# A minibinder against an AsnC family regulator

The target is an AsnC family transcriptional regulator from Bacteroidota. Its binding site comprises a helix, a neighbouring strand and the loop that follows. All structures and binding effects described here are computed predictions, not experimental measurements.

Target sequence: MAVLDSIDRKIMRLLQEDAKLNVKEIAIRLNLTKTPIYERIKRLEREGIIDKYVAIVNRKKLAPSILVFISGKLEVSKFEQTEEFYAGIMDLPEVLDCYLMSGEYDFLLKVMVKDLDDYHEFYSKKLSQVPRVSYVSSSFVLNEAKRSTVLPG

Starting binder: DEEKRRKLEEAERFVEELARFYEERAHEFEGNVPNVAVSEGFAGLSPEELEAFRRRADARLREAKRRGQQ

Modelled complex:
Amino acid sequence: MAVLDSIDRKIMRLLQEDAKLNVKEIAIRLNLTKTPIYERIKRLEREGIIDKYVAIVNRKKLAPSILVFISGKLEVSKFEQTEEFYAGIMDLPEVLDCYLMSGEYDFLLKVMVKDLDDYHEFYSKKLSQVPRVSYVSSSFVLNEAKRSTVLPG
Amino acid sequence: DEEKRRKLEEAERFVEELARFYEERAHEFEGNVPNVAVSEGFAGLSPEELEAFRRRADARLREAKRRGQQ
Repeated sequence: MAVLDSIDRKIMRLLQEDAKLNVKEIAIRLNLTKTPIYERIKRLEREGIIDKYVAIVNRKKLAPSILVFISGKLEVSKFEQTEEFYAGIMDLPEVLDCYLMSGEYDFLLKVMVKDLDDYHEFYSKKLSQVPRVSYVSSSFVLNEAKRSTVLPG
Repeated sequence: DEEKRRKLEEAERFVEELARFYEERAHEFEGNVPNVAVSEGFAGLSPEELEAFRRRADARLREAKRRGQQ
């Protein structure tokens, strides 16, 4: 378990908001010299606290797409059978997120497709092949009010 | 106000499109009833207006299920 201090947390916050900030800009904002900022960033990367850097794409500026949340139940009697479900999900590019849920449903998928025909093909040819799925309920998203990758705190 | 009306109309059109799409393919979605998800504050709707929209959308999608099973 890594020990993080106040400066580490501020660096991580700044990079989560804009990863293209260079060491000089971060040093200026934190009123520090560049060397300690550079060393801290390298340590955070080495320790895996900063996992990776990715671009966040604004899908509203691309061709239309549909976001669907699929809730469902699994037909399993042992934990190993849940791993079969995960294995079936892992290679589906349409699935952006997969969560094991407590409560009425066992799983939740975040799925993105181009249109309803594409959703139908995904459902009938890909999701149908995922083992252990016994019931699904799809909620089609009409509005995405907020999307953040910045951790609270 | 005009933007609120426009966004609501777009949402209603999508619900109708989804309903017709599901109605034509109901047997392939056996046991699955689609719904739509909207956040609070969607299009500037009051909680009452949002609930009314949700009720209309649900009713339309349930009707599509009934028609698709006939």

The target helix presents Leu116, Asp117, Tyr119, His120 and Tyr123, while the strand runs through Tyr135 to Val141, followed by Leu142 and Asn143. Residues numbered above 100 are the target's; the rest belong to the 70-residue binder unless stated otherwise. Each round mutates the running best, which is replaced only by a variant that improves on it.

1. N32Y and V33E alter the binder's strand, where Asn32 rests against Tyr123 and Val136, and Val33 grazes Ser137 and Ser138. According to the structural model, the pair decreases binding. No reliable pose emerges to show why.

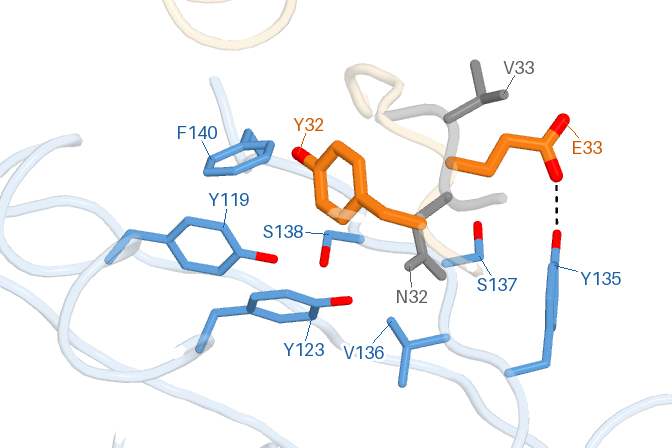
N32Y and V33E near Tyr123, Val136 and Ser138, with old side chains gray, new ones orange and target residues blue. Only one of the repeated predictions is pictured each time, with dashes for its possible hydrogen bonds; only those that persist from model to model count as bonds in the text.

2. A11L and L18P change the first helix, where Ala11 skims Leu142 and Leu18 packs against Leu116 and Phe140. Put simply, the binder is predicted to stick far less tightly. Its placement is uncertain, but proline plausibly disturbs both the helix and a hydrophobic contact.

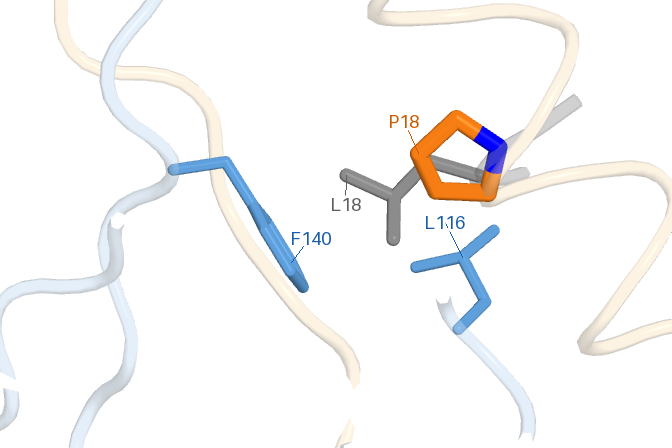
L18P beside target Leu116 and Phe140.

3. F29I, V33L and F42L replace a ring lying against Tyr119, His120 and Tyr123, the lightly engaged Val33, and a ring touching Asn143. In silico, affinity declines relative to the running best. The complex is unresolved, though lost aromatic surface may contribute.

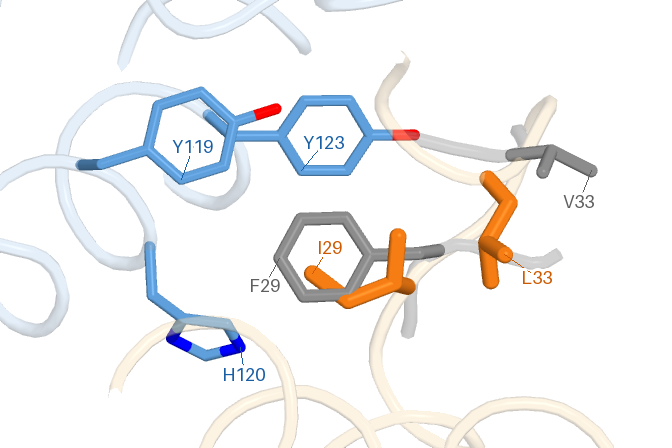
F29I and V33L with target Tyr119, His120 and Tyr123.

4. Y22F and N32Y change Tyr22, which has no steady target contact, and Asn32, which touches Tyr123 and Val136. Predicted affinity is much higher, and the variant becomes the running best. Phe22 packs against Phe140, while Tyr32 keeps the old contacts and adds hydrogen bonds to Tyr119 and Ser138. Both rings may help fill the space between the target's helix and strand, but neither is tested alone.

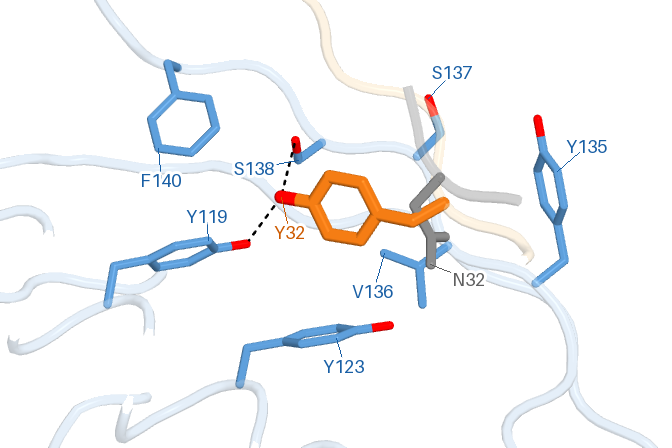
N32Y among target Tyr119, Tyr123, Val136 and Ser138.

5. E17K reverses a charge lying against Leu116, and F42L removes the ring beside Asn143. The prediction is sharply reduced binding, with no dependable pose. F42L also figures in round 3, which casts suspicion on it without proving it responsible.

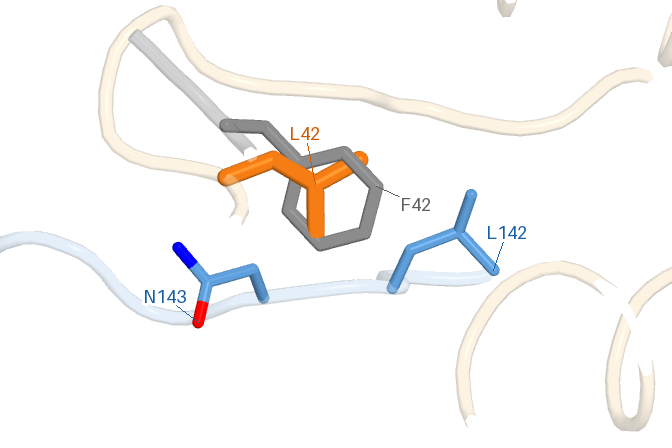
F42L near target Leu142 and Asn143.

6. L18M and R25E change the leucine on Leu116 and Phe140 and the arginine against His120. According to the model, binding decreases greatly. The geometry is undetermined, but Glu25 may be repelled by Asp117, with which Arg25 forms a salt bridge in the starting design.

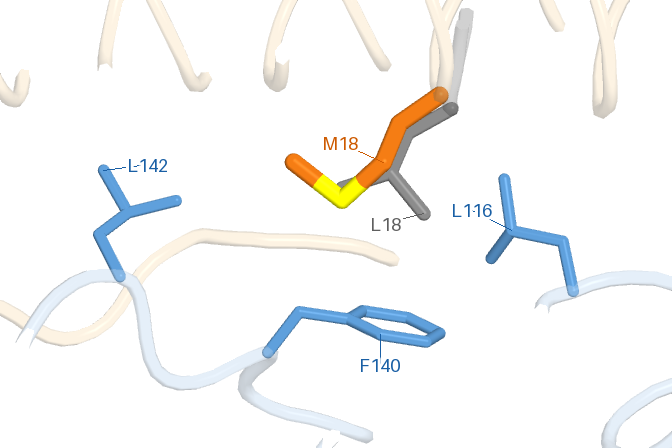
L18M with target Leu116, Phe140 and Leu142.

7. V33K and A37S affect residues whose backbones pair with the target strand. Val33 now touches Tyr135 and Ser137, and Ala37 touches Val141. The binder is expected to hold far less tightly. No clear pose results, though serine may suit nonpolar Val141 poorly.

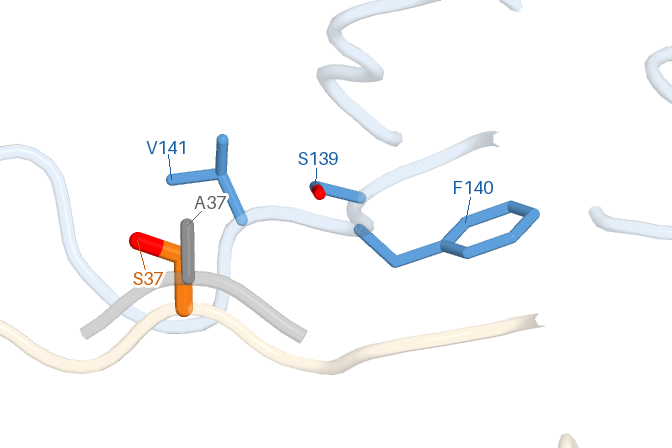
A37S opposite target Ser139, Phe140 and Val141.

8. F21L, E28D and Y32E alter Phe21 on Leu116, Tyr119 and His120, Glu28 hydrogen-bonded to His120, and Tyr32 bonded to Tyr119 and Ser138. Computed affinity declines. Asp28 and Glu32 preserve those hydrogen bonds, but Leu21 no longer reaches Tyr119. Losing the two rings may weaken packing even where polar contacts survive.

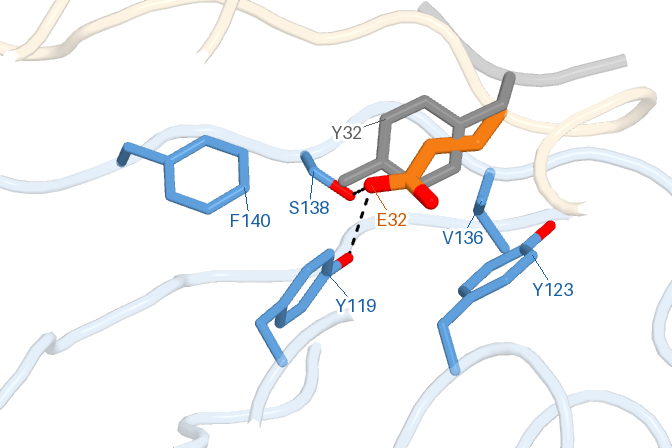
Y32E among target Tyr119, Tyr123, Val136 and Ser138.

9. F21V and V33H replace the ring on Leu116, Tyr119 and His120 and the valine beside Tyr135 and Ser137. Modelled affinity is much lower than that of the running best. No trustworthy pose is found; valine is probably too short to cover the ring's patch.

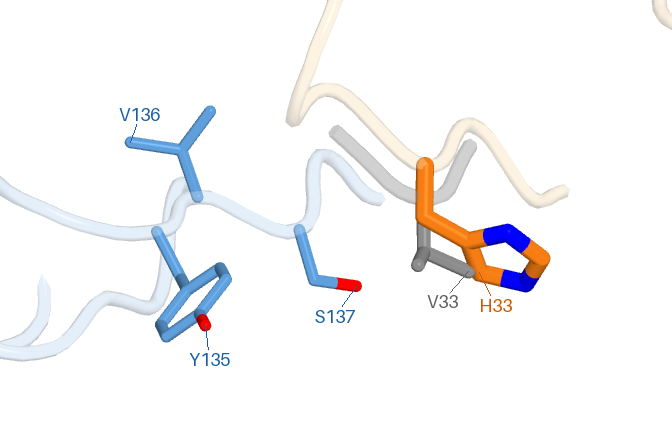
V33H beside target Tyr135, Val136 and Ser137.

10. A11T and F21V pair a change at the fringe of Leu142 with the same shortening of Phe21 over the target helix. The prediction is a steep loss of binding. New contacts cannot be assigned, but the recurrence strengthens the case for a large side chain at position 21.

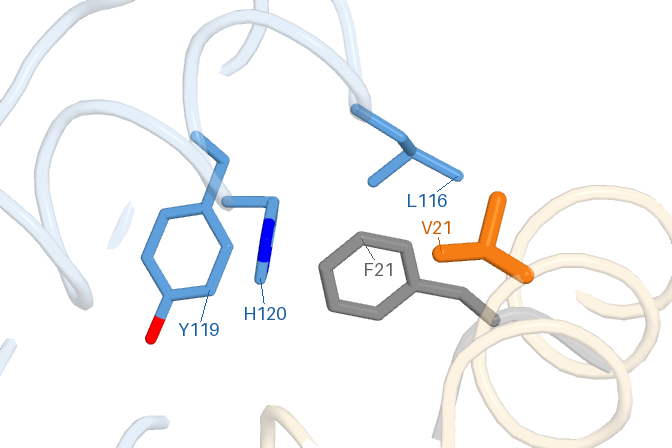
F21V facing target Leu116, Tyr119 and His120.

11. E17D, L18Q and E28H change Glu17 on Leu116, Leu18 on Leu116 and Phe140, and Glu28 bonded to His120. In the structural model, they strongly decrease binding. The pose is uncertain, though polar glutamine in a hydrophobic patch is a likely cost.

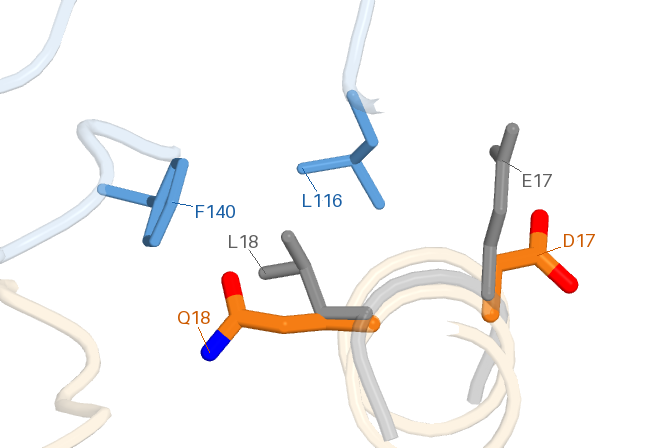
L18Q and E17D near target Leu116 and Phe140.

12. E28D shortens the acid bonded to His120, and V33E replaces the valine against Tyr135 and Ser137. The binder is predicted to stick more tightly, and both mutations are carried forward. Asp28 retains its hydrogen bond, Glu33 gains one to Tyr135, and Phe29 regains contact with Tyr119; the added contacts may explain the gain. The running best now contains both mutations of round 1, suggesting that their effect depends on the surrounding residues.

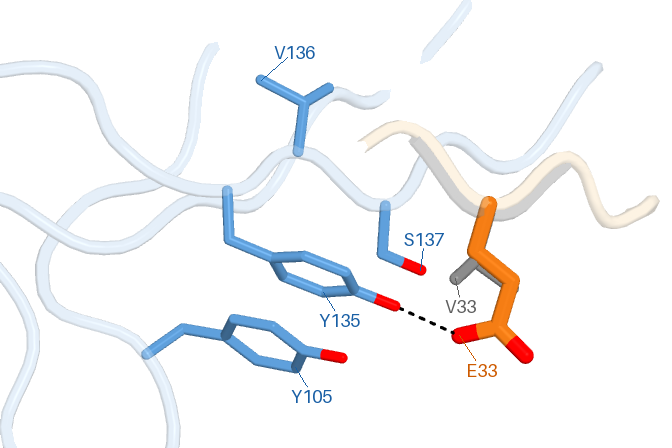
V33E with target Tyr105, Tyr135, Val136 and Ser137.

13. R25K and E30P change Arg25, which pairs with Asp117 and leans on His120, and Glu30, which brushes Tyr123. In silico, affinity falls far below the running best. Lys25 keeps His120 but lacks the salt bridge. Pro30 still brushes Tyr123, while neighbouring Gly31 loses its backbone hydrogen bond to Val136. Either loss could account for the result.

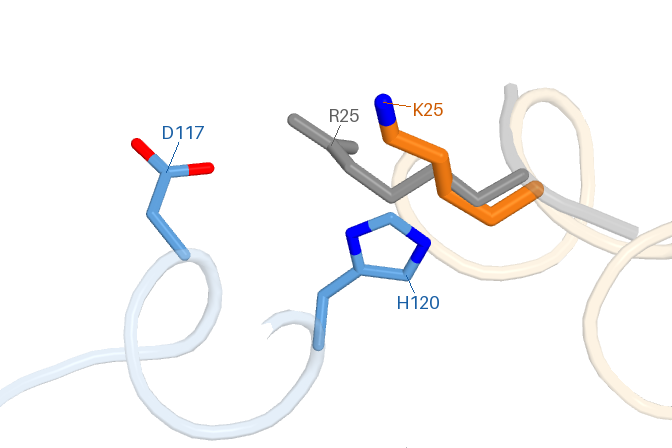
R25K beside target Asp117 and His120.

14. D28T, A37Y and F42N alter side chains touching His120, Val141 and Asn143, respectively. Predicted affinity is much lower. Thr28 still bonds to His120 and Asn42 bonds to Asn143, but Tyr37 misses Val141 and Tyr32 loses its bond to Ser138. Tyrosine may be the wrong shape for position 37, although backbone pairing persists.

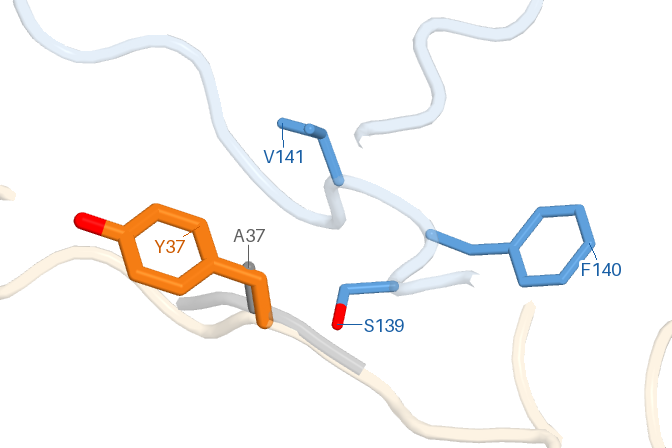
A37Y opposite target Ser139, Phe140 and Val141.

15. E30Q and V36A change Glu30, at the margin of Tyr123, and Val36, against Leu142. The model calls for greatly reduced binding and gives no firm pose. Alanine may leave Leu142 poorly covered.

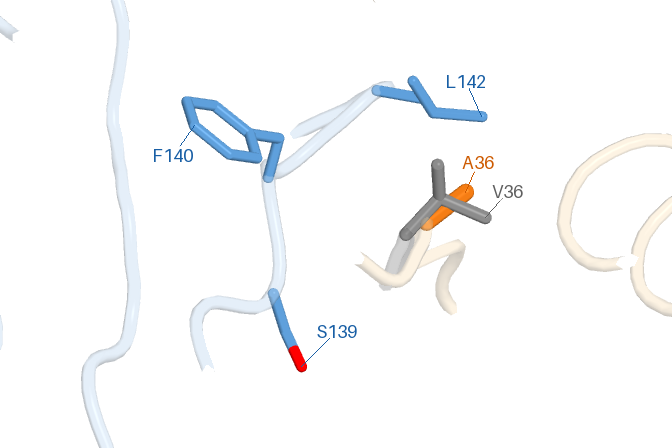
V36A near target Ser139, Phe140 and Leu142.

16. N35D and S39P replace Asn35, hydrogen-bonded to Ser137 and the backbones of Ser138 and Phe140, and Ser39, whose backbone bonds to Asn143. According to the model, binding decreases severely. The arrangement is unresolved, but both mutations remove hydrogen-bond donors that may be needed: asparagine's side-chain amide and serine's backbone NH.

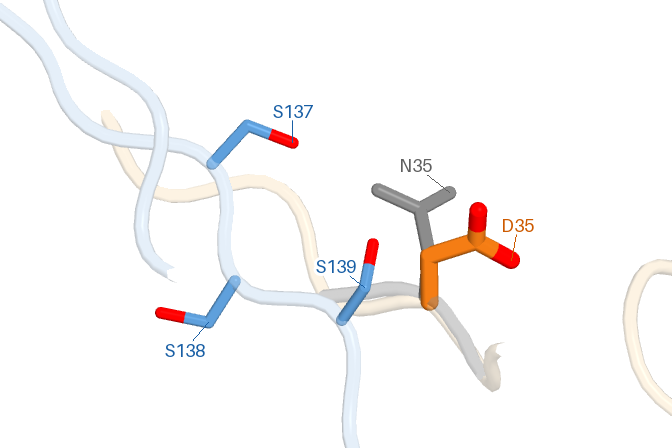
N35D alongside target Ser137, Ser138 and Ser139.

17. F21E, R25M and Y32L change the ring on the target helix, the salt-bridge partner of Asp117, and the tyrosine bonded to Tyr119 and Ser138. The binder is expected to stick far less tightly. Glu21 puts negative charge near Asp117, Met25 retains only His120, and Leu32 packs without those hydrogen bonds. Repulsion and lost polar contacts probably compound each other.

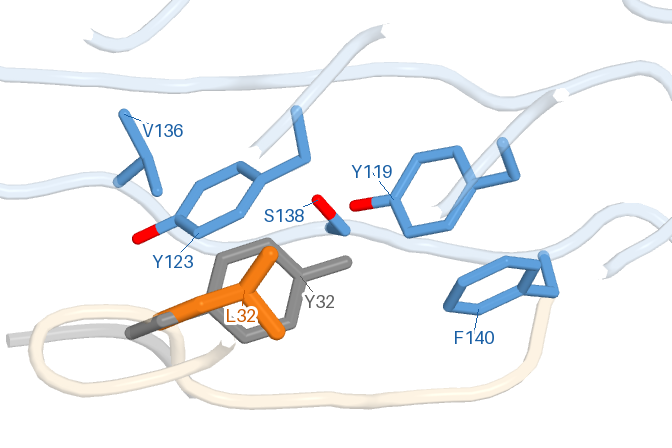
Y32L among target Tyr119, Tyr123, Val136 and Ser138.

18. G31N, A37I and L50R change Gly31, backbone-paired with Val136, Ala37, touching Val141, and Leu50, which has no steady target contact. Computed affinity improves, and all three are kept. Backbone pairing holds, Asn31 adds packing against Tyr135, and Ile37 reaches the target's Phe69, Ser139 and Val141. Arg50 makes no steady contact either, so the added packing is the likelier explanation.

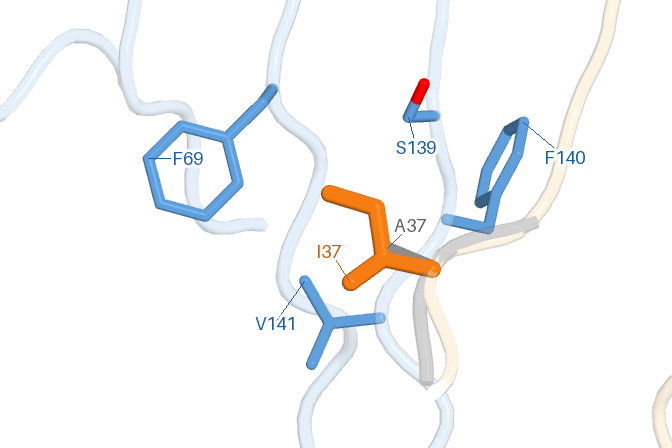
A37I with target Phe69, Ser139, Phe140 and Val141.

The best design overall is that of round 18, carrying Y22F, E28D, G31N, N32Y, V33E, A37I and L50R. It is predicted to bind far better than the starting binder, through a confidently modelled interface.

Final binder: DEEKRRKLEEAERFVEELARFFEERAHDFENYEPNVIVSEGFAGLSPEEREAFRRRADARLREAKRRGQQ

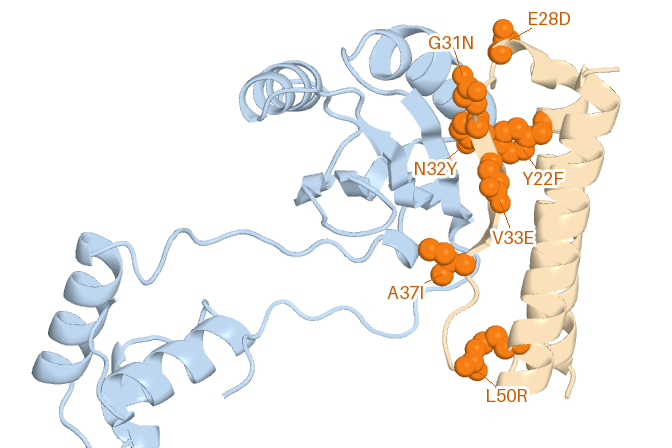
The final complex, with the target pale blue, the binder pale orange and side chains that differ from the start as orange spheres.

The predictions favor a binder that pairs its backbone with the target strand, through positions 31, 33, 35 and 37, and covers the adjacent nonpolar surface. Phe14, Leu18, Phe22, Val36 and Phe53 cover the patch formed by Leu116, Phe140 and Leu142. Aromatic rings at 21 and 29 lie on the target helix, and a branched hydrophobic residue at 37 reaches the target's Phe69 and Val141.

The favored polar partners are arginine at 25 for Asp117, an acid at 28 for His120, tyrosine at 32 for Tyr119 and Ser138, and asparagine at 35 for the target strand. In this setting, glutamate at 33 suits Tyr135. The predictions discourage proline at 18, 30 or 39, smaller side chains at 21, 29, 36 or 42, and negative charge near Asp117. Because every round combines mutations, each single-position preference remains an inference.